A binder for this site on the FeoA domain protein of Candidatus Prometheoarchaeum syntrophicum faced a mixed chemical problem. Prolines and other nonpolar side chains offered surface to cover, but among them lay asparagines and backbone groups that needed hydrogen-bond partners once water was displaced.

The target sequence was: MKLVESKNNLRNLSEIPINNIPLDTIVTVSHIRAGLKATQRLSGMGITPGVQIKVISQAPFRGPIQIIVRGTRLAIGAGLAMKIFVYNNFH

The starting binder was a nanobody, numbered sequentially here rather than by an antibody scheme: QVQLQESGGGLVQAGGSLRLSCAASGSTVSTNIMTWYRQAPGKQREWVATMNIWGETSYASSVEGRFTLSRDNAKNTVYLQMNSLKPEDTAVYYCNLLTTKSSYWGQGTQVTVSS

Modelled complex:
């Protein structure tokens, strides 16, 4: 029996910007791919490696994403969201 | 039952171009998030480009301006046009389809860029 999911070992190594994740998913931050200033901004918002984030909504046309981080709802612009890499595995 | 088949890889000289294809069956490319990843020997798998459900594209900084992601809904296929190829683009390229519940992977296609 051939299962597409039998190749899922690759999932644990795969990272993607958070604004490319389906809505209503919970994801774990892998790393921040940004300069010092942007990394400090994200850290101040509670967005650091290992933190879980729930993706709530995303507006089309490179719109902001709405997320929940540690119980707080935040809006993140697309440019900053592209710097937040998460594991491509969903809950 | 979702299957992805990549094709179009090969050997090319630096500065050259290749177009990769990812043909899907068992699911629809236009209603799911379609992503290309690549993995070079000894390196972690790297995100390359994504087309979201609205057809908007985004690219890793290392390929932006050189790679273009497109879609042909009639053929249920996404394409990655790779121009101005560099030796550091050498990798196995993987197509990924993300639904709200699962992600699906193709077998990969080798791209080798010689100097």
């Amino acid at each position: 029996m051939k299962l597409v999911e039998s190749k899922n070992n690759l999932r644990n190594l795969s990272e993607i910007p958070i604004n490319n994740i389906p809505l209503d998913t919970i994801v774990t931050v892998s790393h921040i791919r940004a300069g010092l200033k942007a990394t400090q901004r994200l850290s101040g918002m509670g967005i650091t490696p290992g933190v879980q984030i729930k993706v709530i909504s995303q507006a089309p046309f490179r719109g902001p994403i709405q997320i929940i981080v540690r119980g707080t709802r935040l809006a993140i612009g697309a440019g900053l969201a592209m710097k937040i890499f998460v594991y491509n595995n969903f809950h | 039952q979702v299957q992805l088949q990549e094709s179009g890889g090969g050997l090319v000289q630096a500065g050259g171009s290749l177009r990769l294809s990812c043909a899907a069956s068992g699911s629809t490319v236009s209603t799911n998030i379609m992503t290309w990843y690549r993995q070079a020997p000894g390196k972690q798998r790297e995100w390359v480009a994504t087309m979201n459900i609205w057809g908007e594209t985004s690219y890793a900084s290392s390929v932006e301006g050189r790679f273009t992601l497109s879609r042909d809904n009639a053929k249920n296929t996404v394409y990655l046009q790779m121009n101005s190829l560099k030796p550091e683009d050498t990798a196995v390229y993987y197509c990924n389809l993300l639904t709200t519940k699962s992600s699906y992977w193709g077998q990969g296609t080798q791209v080798t860029v010689s100097s």

All structures were computed, and each outcome was inferred from a prediction model's score for the interface rather than measured.

Initially, the binder's framework residues Y37, W47 and W105 lay along target S14 to P17, with Y37 hydrogen bonding to target N88 and the E15 backbone. Binder I33 and L98 shared target P22, while CDR2 engaged target N20 and the stretch from Q58 to R62.

Step 1 changed E to L at position 56 and L to D at position 98, and predicted affinity fell sharply. Binder E56 had hydrogen bonded to the target's F61 backbone, and L98 had rested on target P22 and F90. No reliable complex emerged, perhaps because one edit removed a polar partner while the other put charge against nonpolar rings.

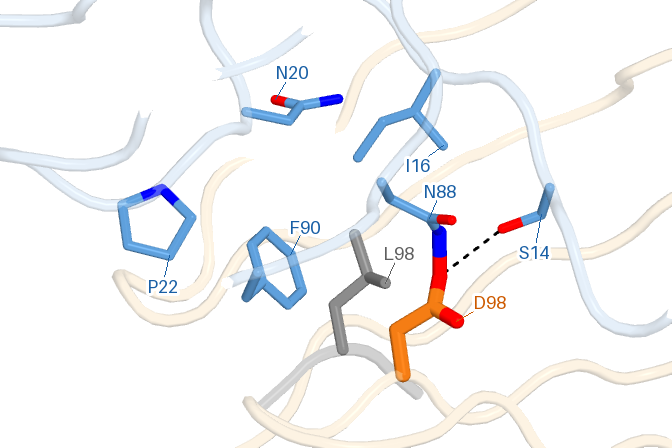
L to D at position 98, with the old side chain gray, the new one orange, and target residues including P22 and F90 blue. These views use one predicted model apiece and draw its polar contacts as dashes; a bond that most other predictions lack is treated as absent in the text.

Step 2 changed W to F at position 54 and L to P at position 98. The modelled interface improved, and this became the working design. In CDR2, F54 kept tryptophan's contacts with target Q58 and P60 and added A59. In CDR3, proline still met target P22 and F90, although binder W47 lost target F85. The smaller side chains may have fitted more neatly, but neither edit could be credited alone.

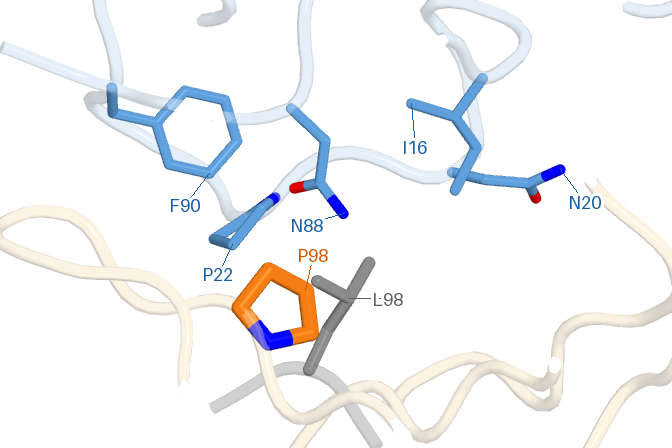
L to P at position 98, beside target P22 and F90.

Step 3, N to D at position 52 with Y to L at position 59, was far inferior by the score. These CDR2 residues had only grazed target Q58 and M82, respectively. The variant could not be placed confidently, which such marginal contacts did not explain.

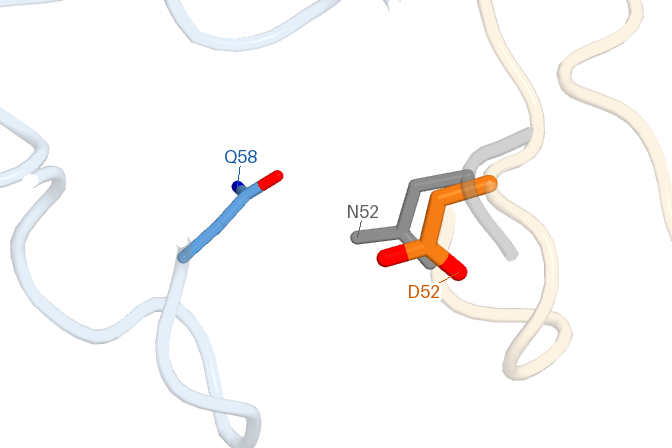
N to D at position 52, overlaid on the earlier pose near target Q58.

Step 4 combined I to Y at position 33 with F to I at position 54. The pair was predicted to be beneficial and was carried forward. In CDR1, tyrosine kept target I21 and P22 and also reached N20, plausibly because its broad ring spanned more of that loop. I54 had no stable contact, and binder E56 lost its contact with target P60 and a bond to the R62 backbone. This suggested that tyrosine drove the gain, though it was not tested alone.

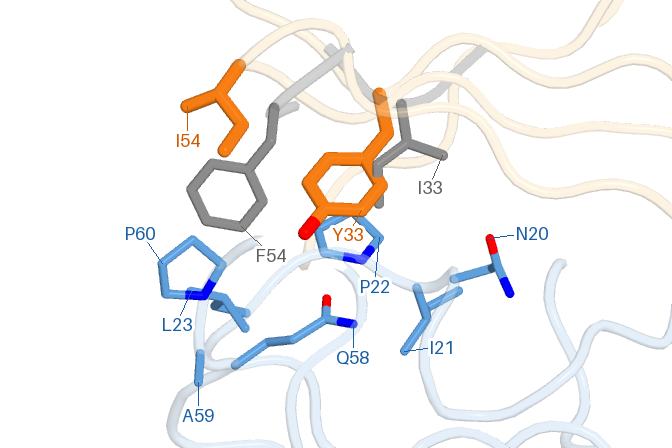
I to Y at position 33 and F to I at position 54, with target N20 to L23 and Q58 to P60.

In step 5, Y to P at position 33 and P to L at position 98 greatly reduced predicted binding. P33 held only target P22, giving up N20 and I21, and binder S103 lost its hydrogen bond to target N88. Meanwhile L98 added target N88 and F90, and binder W47 and E56 recovered target F85 and the R62 backbone, respectively. The losses apparently outweighed these gains.

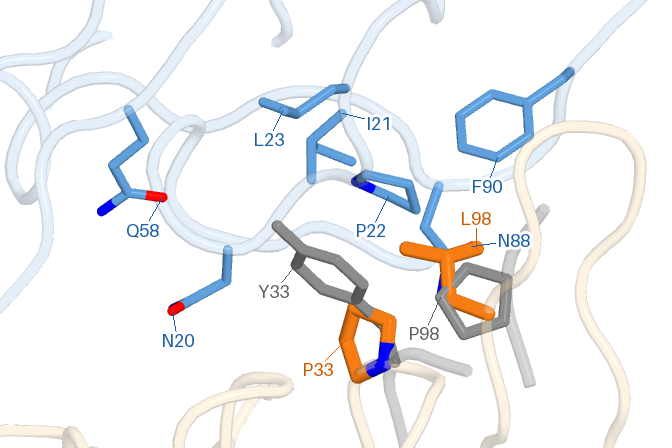
Y to P at position 33 and P to L at position 98, with target N20, P22 and N88.

Step 6 changed Y to N at position 59 and N to L at position 96, and the modelled interface deteriorated severely, leaving no dependable pose. Binder Y59 had merely brushed target M82, but N96 in CDR3 had hydrogen bonded to target N88, which a leucine side chain could not do.

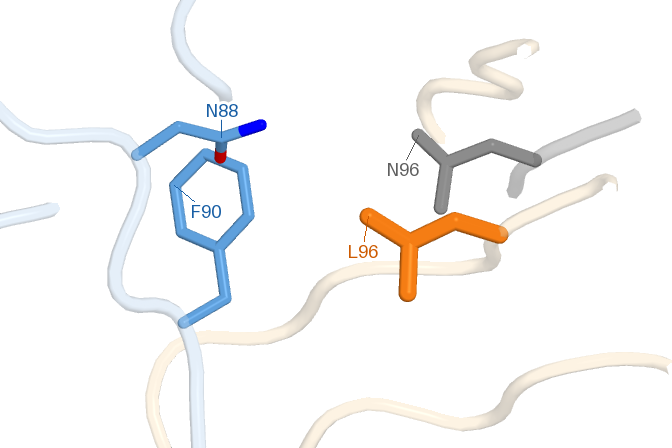
N to L at position 96, near target N88 and F90.

With T to E at position 50 and P to L at position 98, step 7 was predicted to be strongly deleterious. Binder T50 had sat against target N20, and P98 against P22. The new arrangement was uncertain, but a long, charged glutamate may have been hard to house beside N20.

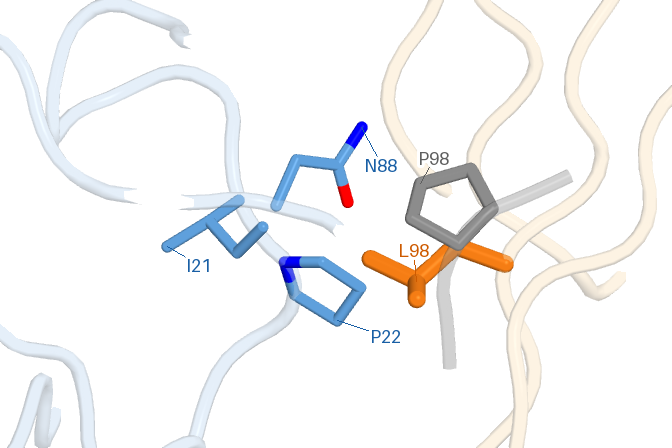
P to L at position 98, overlaid on the earlier pose near target P22 and N88.

Step 8 paired Y to T at position 33 with T to N at position 50. Predicted affinity fell steeply, and no convincing complex formed. Both original residues had touched target N20, so the edits probably disturbed two supports of the same loop.

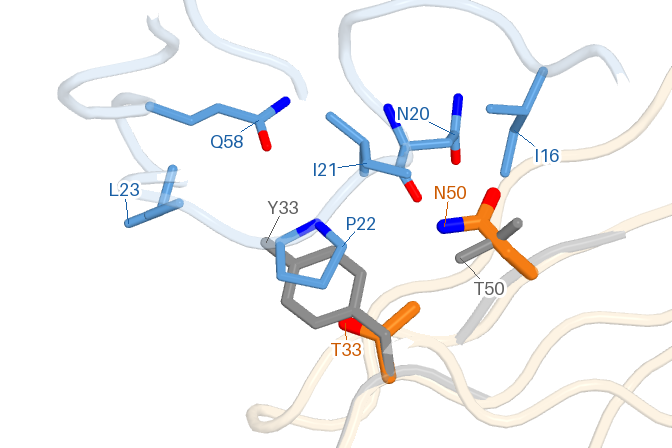
Y to T at position 33 and T to N at position 50, overlaid on the earlier pose near target N20 to P22.

Step 9 introduced Y to R at position 59 and T to I at position 100, and was much inferior by the score. Binder T100 in CDR3 had leaned on target T25, while Y59 had hardly reached M82. Without a trustworthy pose, the cause remained unclear.

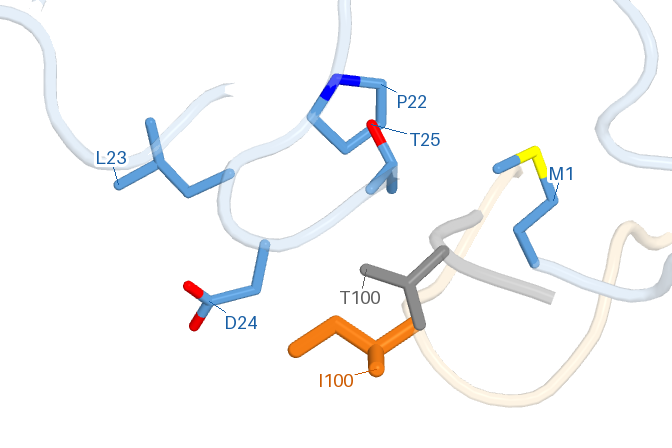
T to I at position 100, beside target D24 and T25.

Step 10 changed Y to F at position 33 and T to L at position 50, and predicted binding was heavily reduced. The binder could no longer be positioned reliably. Both edits removed a hydroxyl from a residue touching target N20, and leucine added bulk, so lost polarity or crowding could have been responsible.

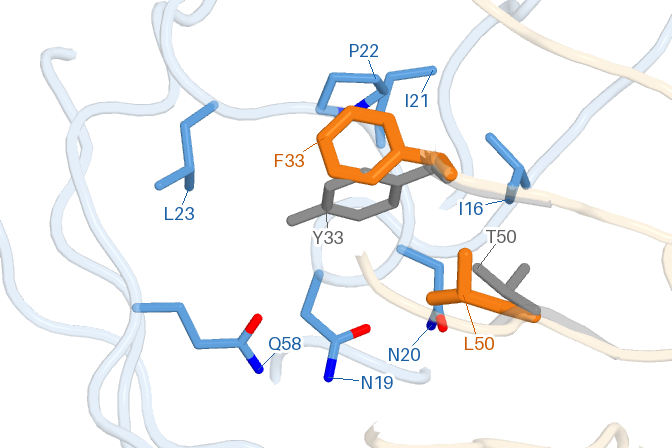
Y to F at position 33 and T to L at position 50, overlaid on the earlier pose near target N20 to P22.

After T to H at position 50 and P to E at position 98 in step 11, the modelled interface deteriorated badly. The new contacts were unresolved, but histidine may have crowded target N20, and a carboxylate seemed a poor substitute for proline against target P22.

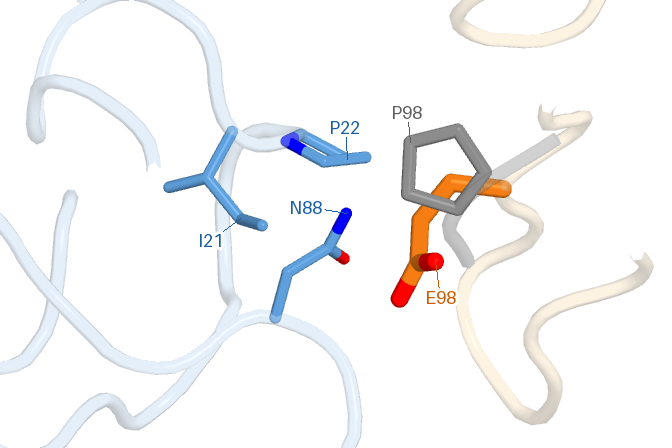
P to E at position 98, overlaid on the earlier pose near target I21 and P22.

Step 12, Y to W at position 33 with S to T at position 58, was predicted to be highly deleterious. Binder S58 had hydrogen bonded to target N20, which Y33 also touched. Enlarging both perhaps overfilled that space, though no secure pose confirmed it.

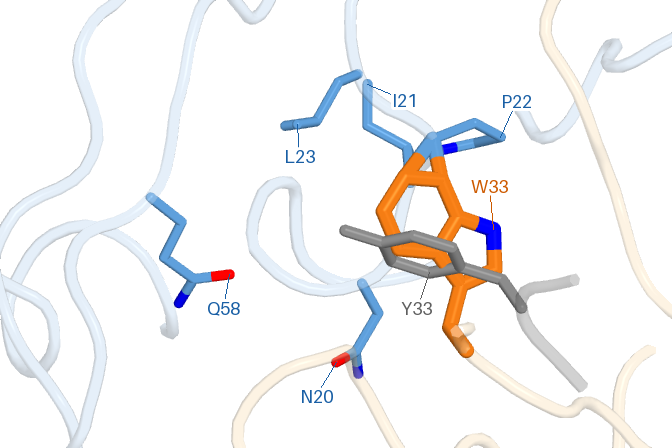
Y to W at position 33, beside target N20, I21 and P22.

Step 13 changed T to L at position 50 and T to Y at position 100, and predicted affinity dropped markedly. Compact threonines against target N20 and T25 gave way to larger groups, and the binder found no settled placement, possibly for lack of room.

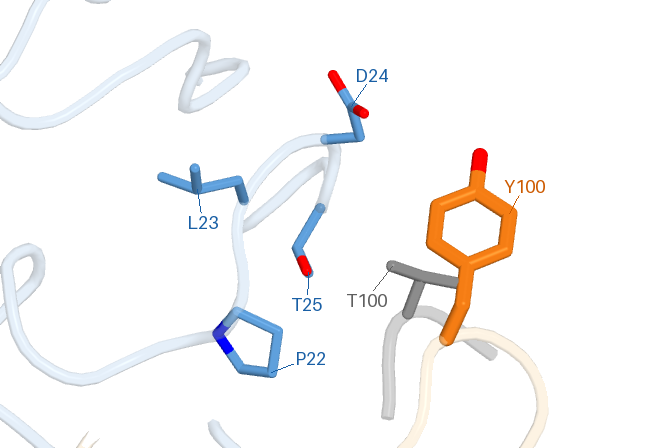
T to Y at position 100, overlaid on the earlier pose near target D24 and T25.

In step 14, N to S at position 96 and S to A at position 103 gave a design far inferior by the score, with no credible pose. Both CDR3 residues had hydrogen bonded to target N88. Shortening one and removing the other's hydroxyl likely cost that amide its CDR3 partners.

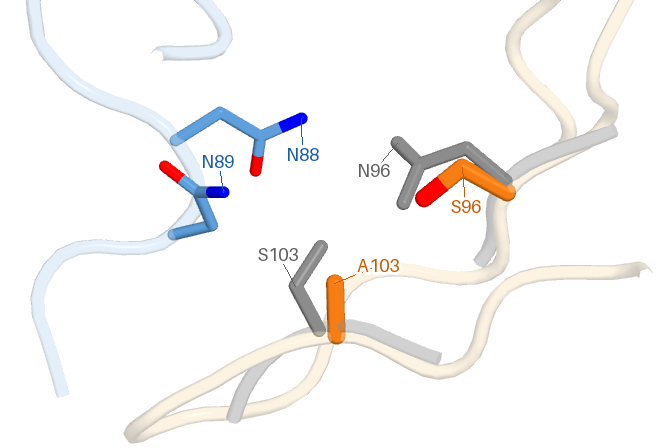
N to S at position 96 and S to A at position 103, overlaid on the earlier pose near target N88.

Step 15 combined E to F at position 56 with T to Y at position 100. Predicted binding was sharply reduced, and the geometry became uncertain. Phenylalanine could not replace glutamate's hydrogen bond to the target's F61 backbone, and tyrosine may have fitted poorly at target T25.

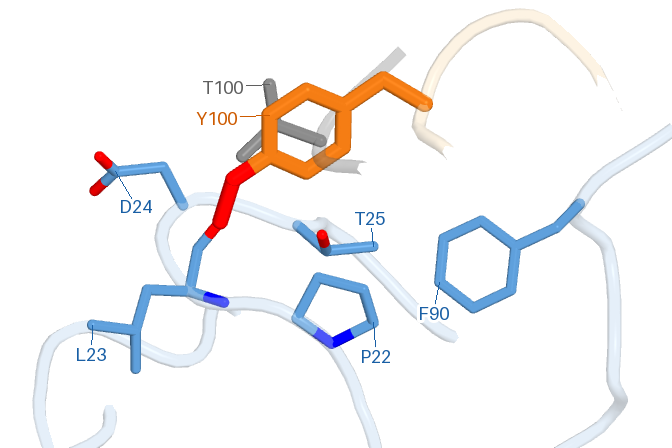
T to Y at position 100, with target T25 and F90.

Step 16 changed S to D at position 58 and P to I at position 98, and was predicted to be roughly neutral. Aspartate kept the hydrogen bond to target N20, pressed against N20 and M82, and formed a salt bridge with R62. Isoleucine kept target P22 and added N88 and F90. The cost of stripping water from a charge may have offset the extra contacts. The working design stayed as it was.

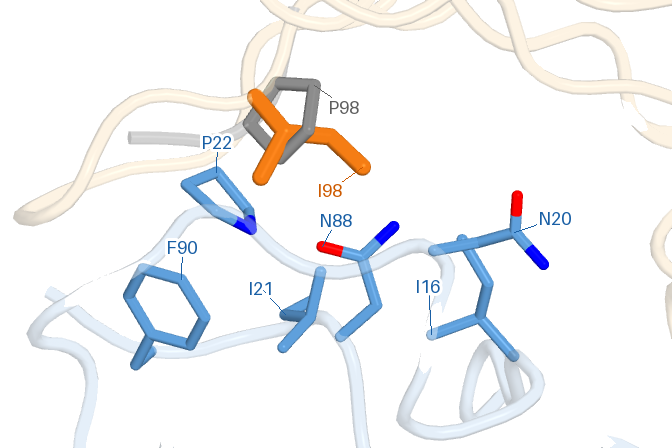
P to I at position 98, with target P22, N88 and F90.

Step 17 brought Y to F at position 33 and T to V at position 50, and the modelled interface deteriorated greatly, with no clear pose. Because valine was close to threonine in size, losing one or both hydroxyls around target N20 seemed a likelier cause than crowding.

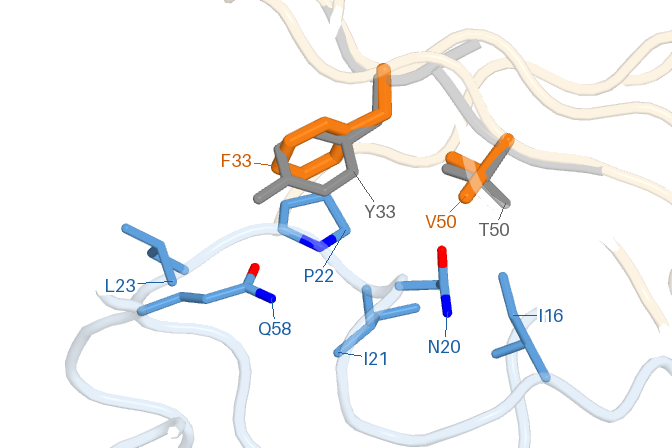
Y to F at position 33 and T to V at position 50, overlaid on the earlier pose near target N20 to P22.

With Y to M at position 59 and N to D at position 96 in step 18, predicted affinity fell a long way, and the complex was poorly defined. Unlike asparagine, aspartate could not donate a side-chain hydrogen bond to target N88. Binder Y59 may also have mattered beyond its faint contact with target M82.

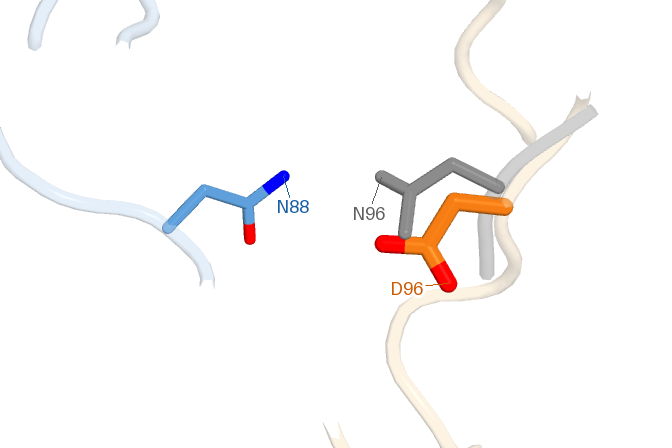
N to D at position 96, overlaid on the earlier pose near target N88.

Step 19, S to H at position 58 with T to V at position 99, was predicted to be severely deleterious and gave no reliable placement. Binder T99 had only skimmed target P22 and T25, so suspicion fell on histidine disrupting serine's hydrogen bond to target N20.

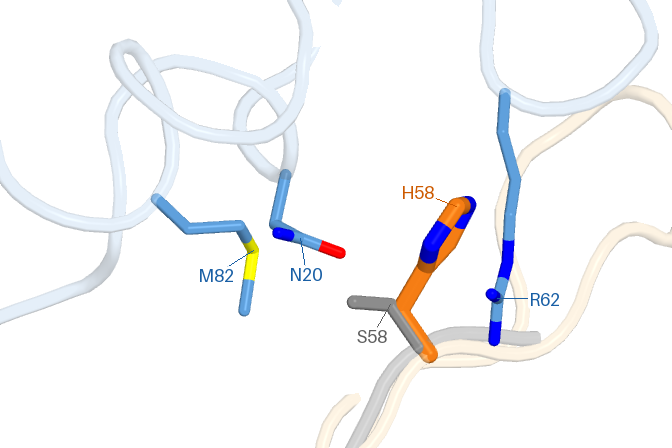
S to H at position 58, overlaid on the earlier pose near target N20, R62 and M82.

The best design was therefore that of step 4, carrying Y33, I54 and P98. It was far superior to the start by the score, and its interface was predicted with moderate confidence.

Its sequence was: QVQLQESGGGLVQAGGSLRLSCAASGSTVSTNYMTWYRQAPGKQREWVATMNIIGETSYASSVEGRFTLSRDNAKNTVYLQMNSLKPEDTAVYYCNLPTTKSSYWGQGTQVTVSS

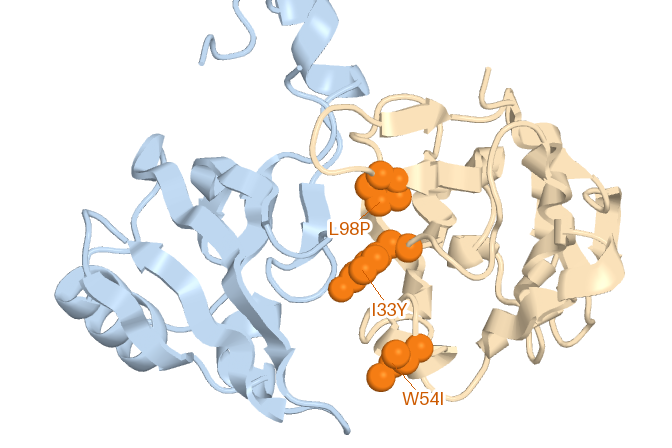
The whole final complex, with the target pale blue, the binder pale orange and side chains differing from the start as orange spheres.

The predictions favored a binder that covered target N20 to P22 with tyrosine at position 33 and a nonpolar residue such as proline at 98, supported by the unedited Y37, W47 and W105. They favored small polar partners for the target's asparagines: T50 and S58 for N20, and N96 and S103 for N88. Aspartate at 58 was tolerated alongside isoleucine at 98. Binder E56 held the target's F61 backbone and T100 met T25, while position 54 needed no lasting contact.

Because edits always came in pairs, the warnings were tentative. The predictions disfavored replacing binder Y33, T50 or Y59, placing an acid at 98, adding bulk at 100, and removing the hydrogen-bonding groups at 56, 96 and 103.